# Editing a nanobody against AlkB

One lysine stands out on this face of AlkB, a bacterial alpha-ketoglutarate-dependent dioxygenase. It projects from a strand toward three charged side chains of the starting nanobody, two negative and one positive.

The target sequence: MTQIQLFPIEPELPEGFVYKLELISYHEEQELVRAIEELRFAEVKMRDVVAKRRVAHFGHSYEYETAALSSAPPVPEFLLPLRQRVAEFAARDPEEFAEVLVTDYPPGAPIGWHRDAPGFDIIVGVSLLSECTMKFRPWPVEKIPSKRRKPLNQILEPRSAYILRGTSRNRWQHHIPAGKERRLSITFRTLRPGRD

The starting nanobody: QVQLVESGGGLVQAGGSLRLSCAASGSVGSLFVSGWYRQAPGKQREVVATSASGTKPYYADSVKGRFTISRDNDKNTVDLQMNNLKPEDTADYYCRADFLYPRGYVGEYWGQGTQVTVSS

Modelled complex:
Amino acid sequence: MTQIQLFPIEPELPEGFVYKLELISYHEEQELVRAIEELRFAEVKMRDVVAKRRVAHFGHSYEYETAALSSAPPVPEFLLPLRQRVAEFAARDPEEFAEVLVTDYPPGAPIGWHRDAPGFDIIVGVSLLSECTMKFRPWPVEKIPSKRRKPLNQILEPRSAYILRGTSRNRWQHHIPAGKERRLSITFRTLRPGRD
Amino acid sequence: QVQLVESGGGLVQAGGSLRLSCAASGSVGSLFVSGWYRQAPGKQREVVATSASGTKPYYADSVKGRFTISRDNDKNTVDLQMNNLKPEDTADYYCRADFLYPRGYVGEYWGQGTQVTVSS
């Protein structure tokens, strides 16, 4: 009896994290996926390892090891309506989202603990096809393992969007463990002031 | 549970002004993002303006400089001041409000619309 009352209530997510279901409809998702299949994806190389996920950068690109930004092909027209929808969700001008990243996660492909590159400010991620769990841990990581808090978790449903801003962007790392099904994501990022 | 009710629409001559108001009712989370949208006959719904605390409002190019979005936290309303109205502004105007719930979850709500007609 009392043990049921002690079951943990879902913990708060990091400050500044915002989550919205059904940013787009199922039909809109189908049209996006069809167009995404025509994109050319590249491998992600980190030192001596090639990650299982594949990426297509638009507007800007970045080097994982240096965190340097460089130019990339223009954002394709088929992504402009989604950028508009993302901007409405974030209450921003759509042209502020200077970088768009499409990521293909085949079955078994994770993305490890990280923070997005320091040149970016507001981040909006859109999920397609299958759900995943987005995990959060404080940064920097506590050096004494027994003092580390458990990660916070958020399910990312297909057609949903999240915003990372404030503490969730700057003082937490995030990670998506490998899933059983293919997942696509489309990430929209603004530049920090002075990063034209 | 949450209801958005628009008011302030009507008939106005070109060059005139109208103020639209959107009032939220019901027990909800905190207001996150609000916006005004419009749909002219035979056209798709389009964004007019959006607003959130701590950010610069966004305006569609067609209304920039003529329309101003604002919100009144005491009255829990979101207003659209429309100046120098043109016949092409004729449309049904819809209020949208996104409310932030515990755990950062967002609920999206729409009003039923208010008609604005600008005569030449």

All structures and outcomes here are computed predictions, untested by experiment. Numbering runs sequentially along each chain, with no antibody scheme.

The lysine is target K20, and its neighbors are D98, R96 and E108 in the binder's CDR3 loop, which also pairs with the backbone of target Y19. CDR1 covers a hydrophobic patch, while CDR2 and the framework meet the target between E88 and P94. Each design adds edits to the current lead, the best design so far.

## R to N at position 103, V to L at position 106

The N103 and L106 variant is predicted to bind far less tightly than the starting nanobody. In CDR3, R103 forms a salt bridge with target E10, while V106 pairs with the backbone of target Y19 and rests against K20. Asparagine lacks arginine's charge and reach, a plausible cost, but the variant has no reliable pose to confirm it.

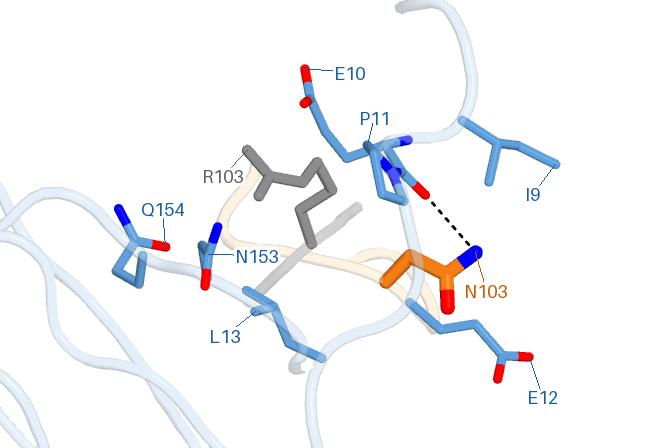
R to N at position 103, with the old side chain gray, the new one orange, and target residues including E10 and L13 blue. The close-ups each come from a single predicted structure, whose polar contacts are dashed; the text counts only contacts that most of the models share.

## S to A at position 30, G to P at position 104

For A30 with P104, the predicted outcome is a large loss of affinity. S30 in CDR1 has no stable contact, but G104 in CDR3 shares a backbone hydrogen bond with target Y19. The variant cannot be placed with confidence. Proline restricts the backbone and lacks an amide hydrogen, so it may disrupt that pairing.

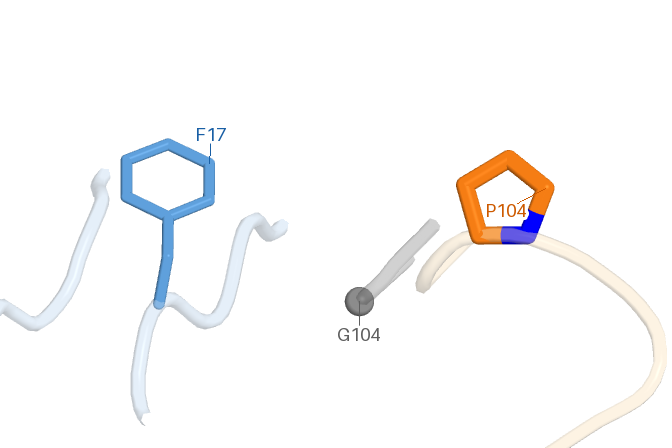
G to P at position 104, laid onto the earlier pose beside target F17.

## R to T at position 103, E to Y at position 108

Calculations indicate that T103 with Y108 strongly disfavors complex formation. The original CDR3 residues both make salt bridges, R103 to target E10 and E108 to target K20. Neutral replacements can keep neither, which may explain why no dependable pose emerges.

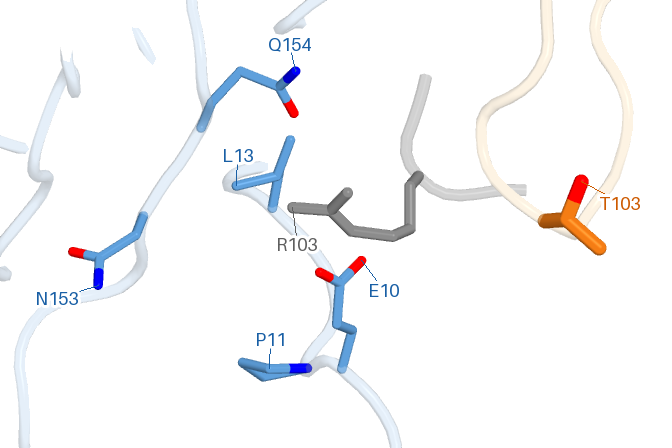
R to T at position 103, laid onto the earlier pose near target E10 and L13.

## T to S at position 50, R to S at position 96

Compared with the current lead, the binder carrying both serines shows a large predicted loss of affinity. T50 in CDR2 only grazes target E88 and A91. R96 hydrogen bonds to the backbone of target E88, despite lying near the like charge of K20. Serine is probably too short for that bond, though the new contacts are uncertain.

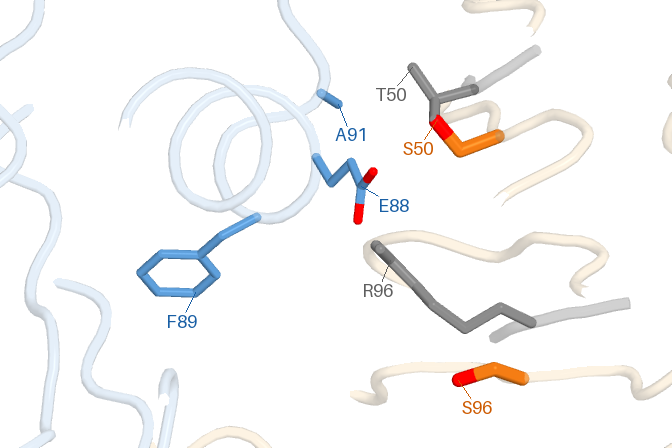
R to S at position 96 and T to S at position 50, with target E88, F89 and A91.

## D to E at position 98, L to F at position 100

In this binder, E98 with F100 is expected to reduce binding sharply. D98 forms a salt bridge with target K20, and its CDR3 neighbor L100 leans on target V18. Both edits preserve the general chemistry while adding size, so crowding is possible, but there is no trustworthy pose to inspect.

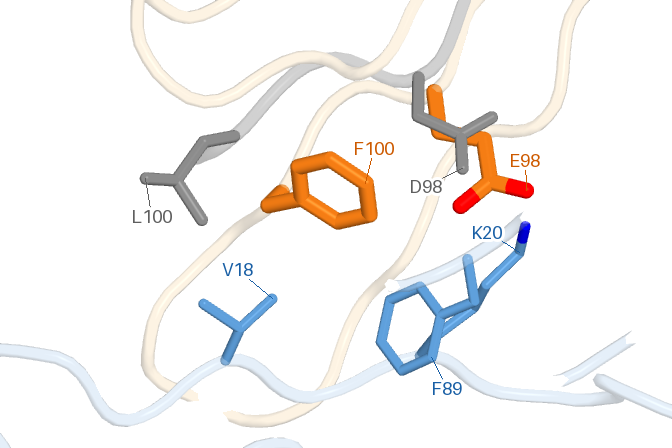
L to F at position 100 and D to E at position 98, laid onto the earlier pose by target V18, K20 and F89.

## T to W at position 50, R to M at position 96

Swapped into the current lead, W50 and M96 impair predicted binding. Tryptophan spreads over target A87, E88, A91 and R92, where threonine made little contact, and binder R103 picks up target L13. Methionine, however, loses arginine's bond to the target E88 backbone and finds no steady partner. The added packing apparently falls short, and the starting nanobody remains the current lead.

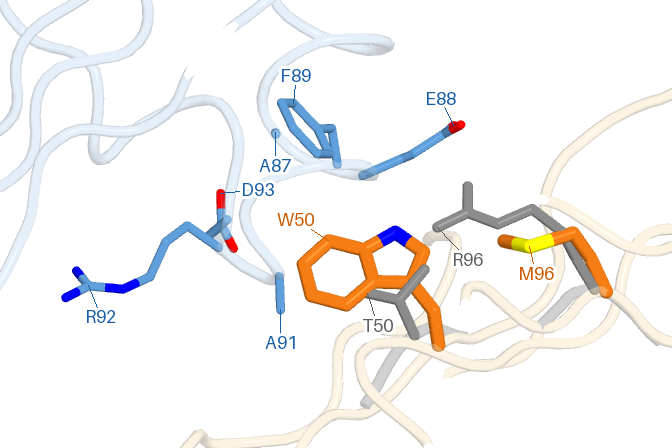
T to W at position 50 and R to M at position 96, with target A87, E88, A91 and R92.

## V to T at position 33, Y to L at position 105

The T33 and L105 variant is predicted to bind more tightly than the current lead. In CDR1, threonine keeps valine's contact with target A91 and adds a hydrogen bond to the backbone of target F89, offering a hydroxyl in much the same shape. In CDR3, leucine lies against target Y19 as tyrosine did, while R103 gains target L13. Either edit could be responsible, and both carry forward.

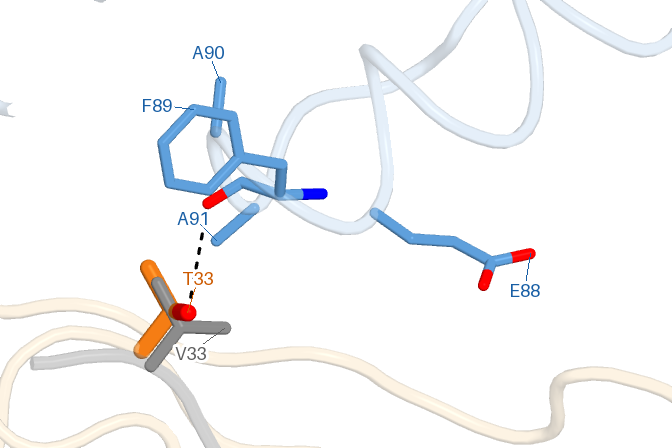
V to T at position 33, with target E88 through A91.

## L to A at position 100, L to I at position 105

For A100 with I105, the prediction is a steep loss of affinity. Alanine no longer reaches target V18, isoleucine only brushes target Y19, and binder R103 loses target L13. Leucine's length and branching seem to suit this strand better than a shorter or differently shaped side chain.

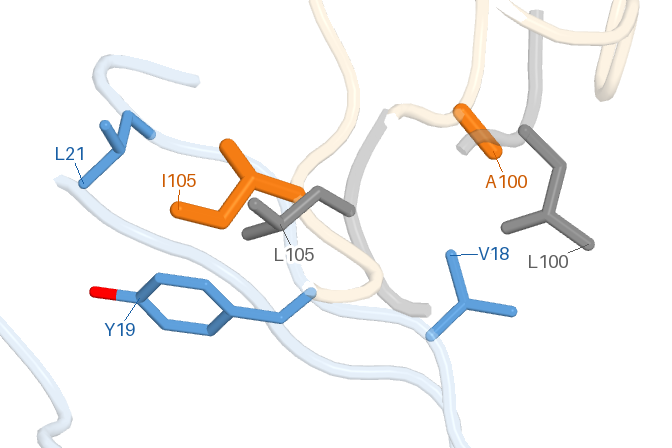
L to I at position 105 and L to A at position 100, with target V18, Y19 and L21.

## F to V at position 32, V to I at position 106

Calculations indicate that V32 with I106 makes complex formation much less favorable. F32 in CDR1 covers target V18, F89 and I163, while binder V106 lies along target Y19 and K20. Valine is probably too small to span the phenylalanine's patch, but without a reliable pose, the extra bulk at 106 is also suspect.

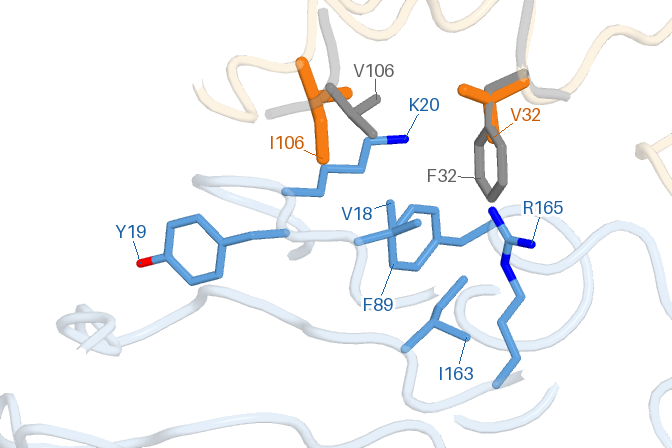
V to I at position 106 and F to V at position 32, laid onto the earlier pose near target V18, Y19, K20 and F89.

## F to L at position 32, R to K at position 103

Against the current lead, the binder carrying L32 and K103 shows far lower computed affinity. R103 here touches target L13 and hydrogen bonds to the P11 backbone. Lysine keeps the charge and leucine stays hydrophobic, yet no convincing pose results. The flat guanidinium group or the aromatic ring may be what is missed.

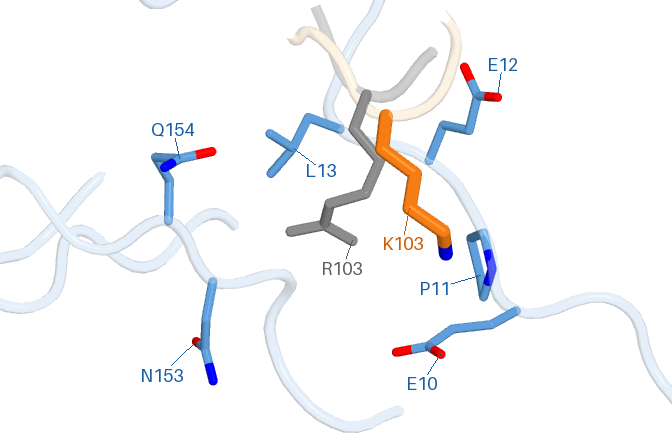
R to K at position 103, with target E10, P11 and L13.

## T to Y at position 33, T to G at position 55

In this binder, Y33 with G55 greatly reduces predicted binding. T33 sits close enough to bond to the target F89 backbone, so tyrosine may not fit. T55 only skims target A91 and R92, though glycine could loosen CDR2. The variant's placement is too uncertain to tell.

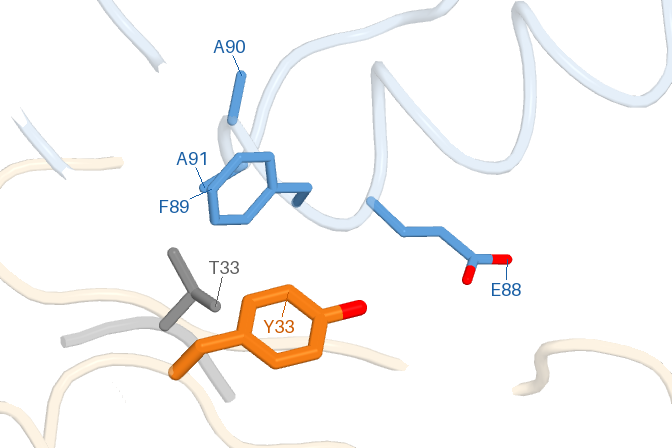
T to Y at position 33, with target E88 through A91.

## T to V at position 55, G to N at position 104

Introduced into the current lead, V55 and N104 boost predicted binding. Valine turns a glancing touch into packing against target R92. Asparagine preserves the backbone pairing with target Y19, and also rests on target F17 and hydrogen bonds to its backbone. These gains appear to outweigh the loss of binder T33's bond to target F89. Both edits carry forward.

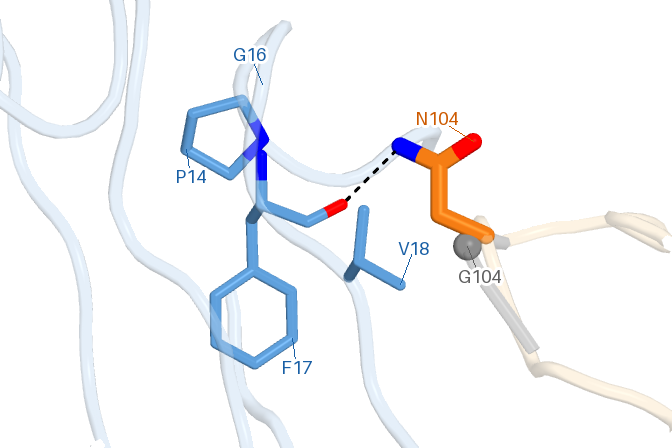
G to N at position 104, with target P14, G16, F17 and V18.

## F to N at position 32, R to K at position 103

The N32 and K103 variant is expected to bind far more weakly than the current lead. F32 now reaches target R165 as well as its hydrophobic patch, and R103 bonds to the backbones of target P11 and N153. No clear pose emerges, but polar asparagine likely suits the patch poorly, and lysine is less able to bridge separate carbonyls.

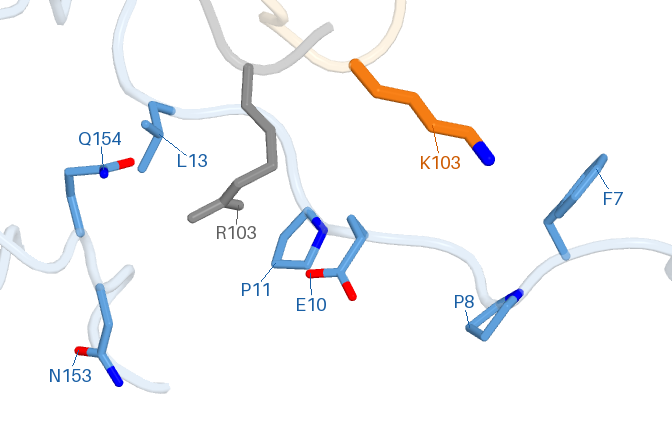
R to K at position 103, laid onto the earlier pose near target E10, P11, L13 and N153.

## T to I at position 33, T to F at position 50

For I33 with F50, the computed result is a large drop in affinity. Both threonines touch target A91. Isoleucine extends to target F89 and A90, and phenylalanine to target E88 and R92, but binder Y58 loses its contact with R92. The added bulk may displace a useful neighbor, although the contacts do not fully explain so large a drop.

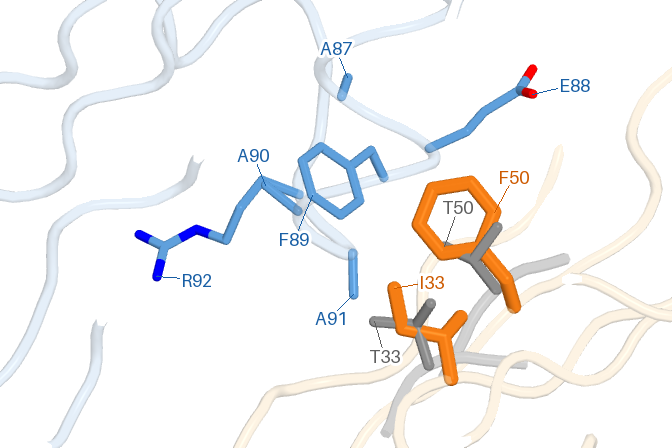
T to I at position 33 and T to F at position 50, with target A87 through R92.

## F to W at position 32, R to S at position 103

Calculations indicate that W32 with S103 heavily disfavors the complex. Tryptophan keeps target V18 and I163 but loses F89 and R165. Serine gives up arginine's hydrogen bonds and scarcely reaches target E10 and L13. Elsewhere, CDR3 gains packing with target L13 and L21 and loses some with Y19, apparently too little compensation.

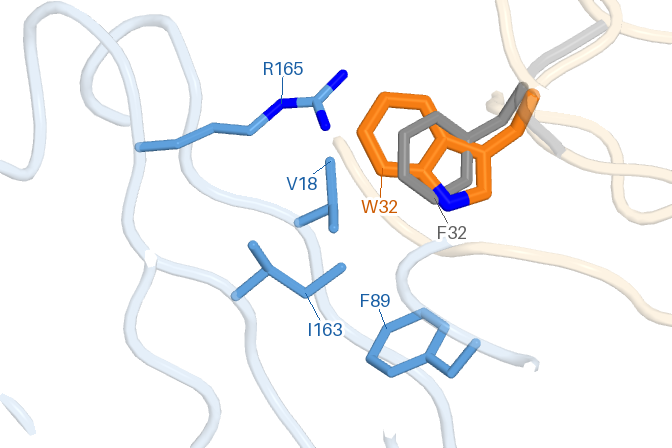
F to W at position 32, with target V18, F89, I163 and R165.

## K to E at position 56, Y to Q at position 58

Relative to the current lead, the binder carrying E56 and Q58 shows a large modelled loss of affinity. In CDR2, position 56 loses only a faint touch on target A91, but Y58 lies across target R92, D93 and P94, which glutamine hardly reaches. The pose shifts, and binder V47, T50 and R103 lose packing too, suggesting that the ring helps orient the nanobody.

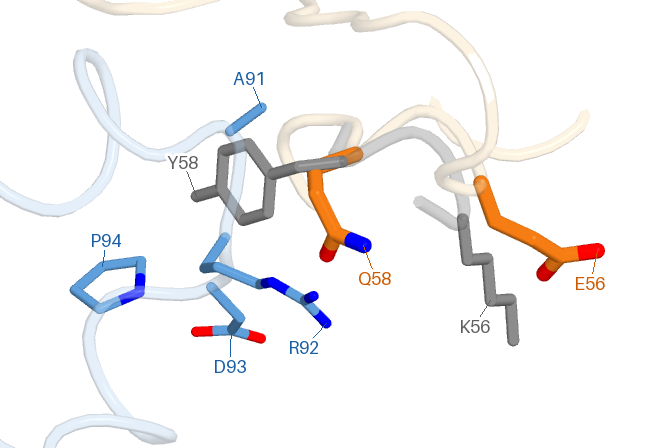
Y to Q at position 58 and K to E at position 56, with target A91 through P94.

## S to D at position 53, D to Q at position 98

In this binder, D53 with Q98 improves predicted binding. Position 53 in CDR2 has no stable contact before or after. Q98 trades the salt bridge with target K20 for a hydrogen bond and also bonds to the target F89 backbone, as an amide can both accept and donate. Binder L105 gains target L21, while E108 loses packing against target K20. Glutamine is the likelier cause, but it is not tested alone. Both edits carry forward.

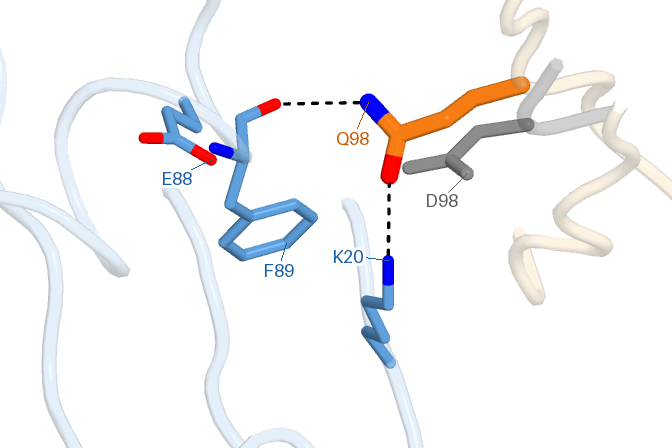
D to Q at position 98, with target K20, E88 and F89.

## T to V at position 33, L to Y at position 105

Restored in the current lead, V33 and Y105 severely impair predicted binding. Valine still touches target A91. Tyrosine keeps target Y19 but exchanges L21 for packing and a hydrogen bond with Q154. Binder R96 no longer sits near target K20, yet F32 loses target F89 and R165. That poorer fit may cost more than the new bond supplies.

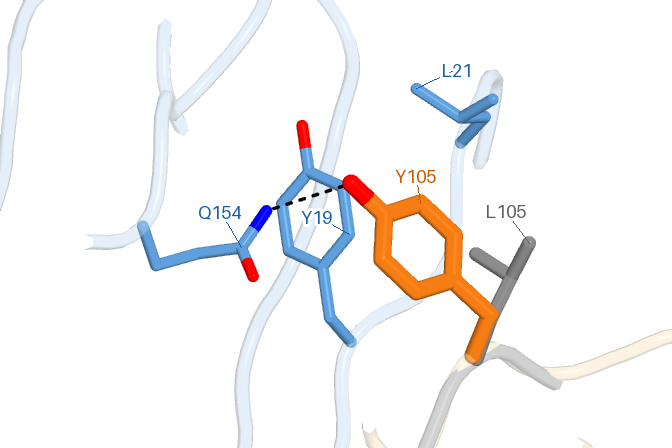
L to Y at position 105, with target Y19, L21 and Q154.

## The resulting nanobody

The best design is the one that introduces D53 and Q98, on top of T33, L105, V55 and N104. It is predicted to bind far better than the start, with a confidently modelled interface.

Its sequence: QVQLVESGGGLVQAGGSLRLSCAASGSVGSLFTSGWYRQAPGKQREVVATSADGVKPYYADSVKGRFTISRDNDKNTVDLQMNNLKPEDTADYYCRAQFLYPRNLVGEYWGQGTQVTVSS

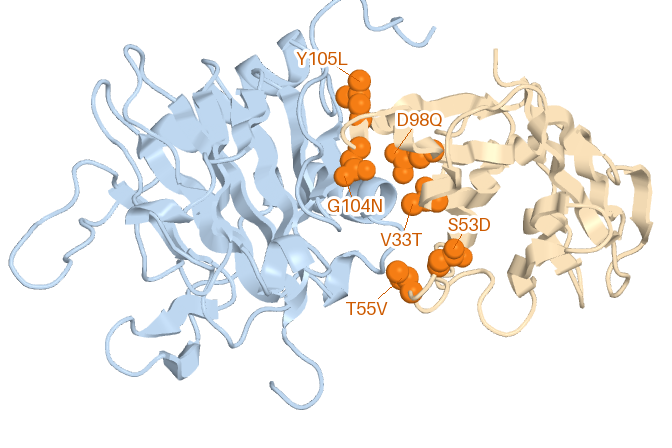
The whole final complex, with the target pale blue, the binder pale orange and side chains that differ from the start as orange spheres.

## What AlkB wants from a binder

Because the edits come in pairs, preferences at single positions are inferences. The predictions favor phenylalanine at binder position 32, over target V18, F89 and I163, and tyrosine at 58, across target R92 to P94. Nearby, they favor the binder's compact T33, T50 and V55, while framework Y37 and V47, never edited, meet target E88.

In CDR3, they favor N104 and V106 pairing with the backbone of target Y19, leucines at 100 and 105 against that strand, and R103 reaching target E10 and nearby backbone. Around target K20, the favored binder arrangement is an amide at 98 and an acid at 108, with R96 bonding to the target E88 backbone.

Designs fare worse in the predictions when they replace binder F32, Y58, R96, L100 or R103, put proline at 104, or add bulk at 33, 50 or 106. Even conservative edits appear among those losses, so the favored side chains seem to match this surface in shape as well as chemistry.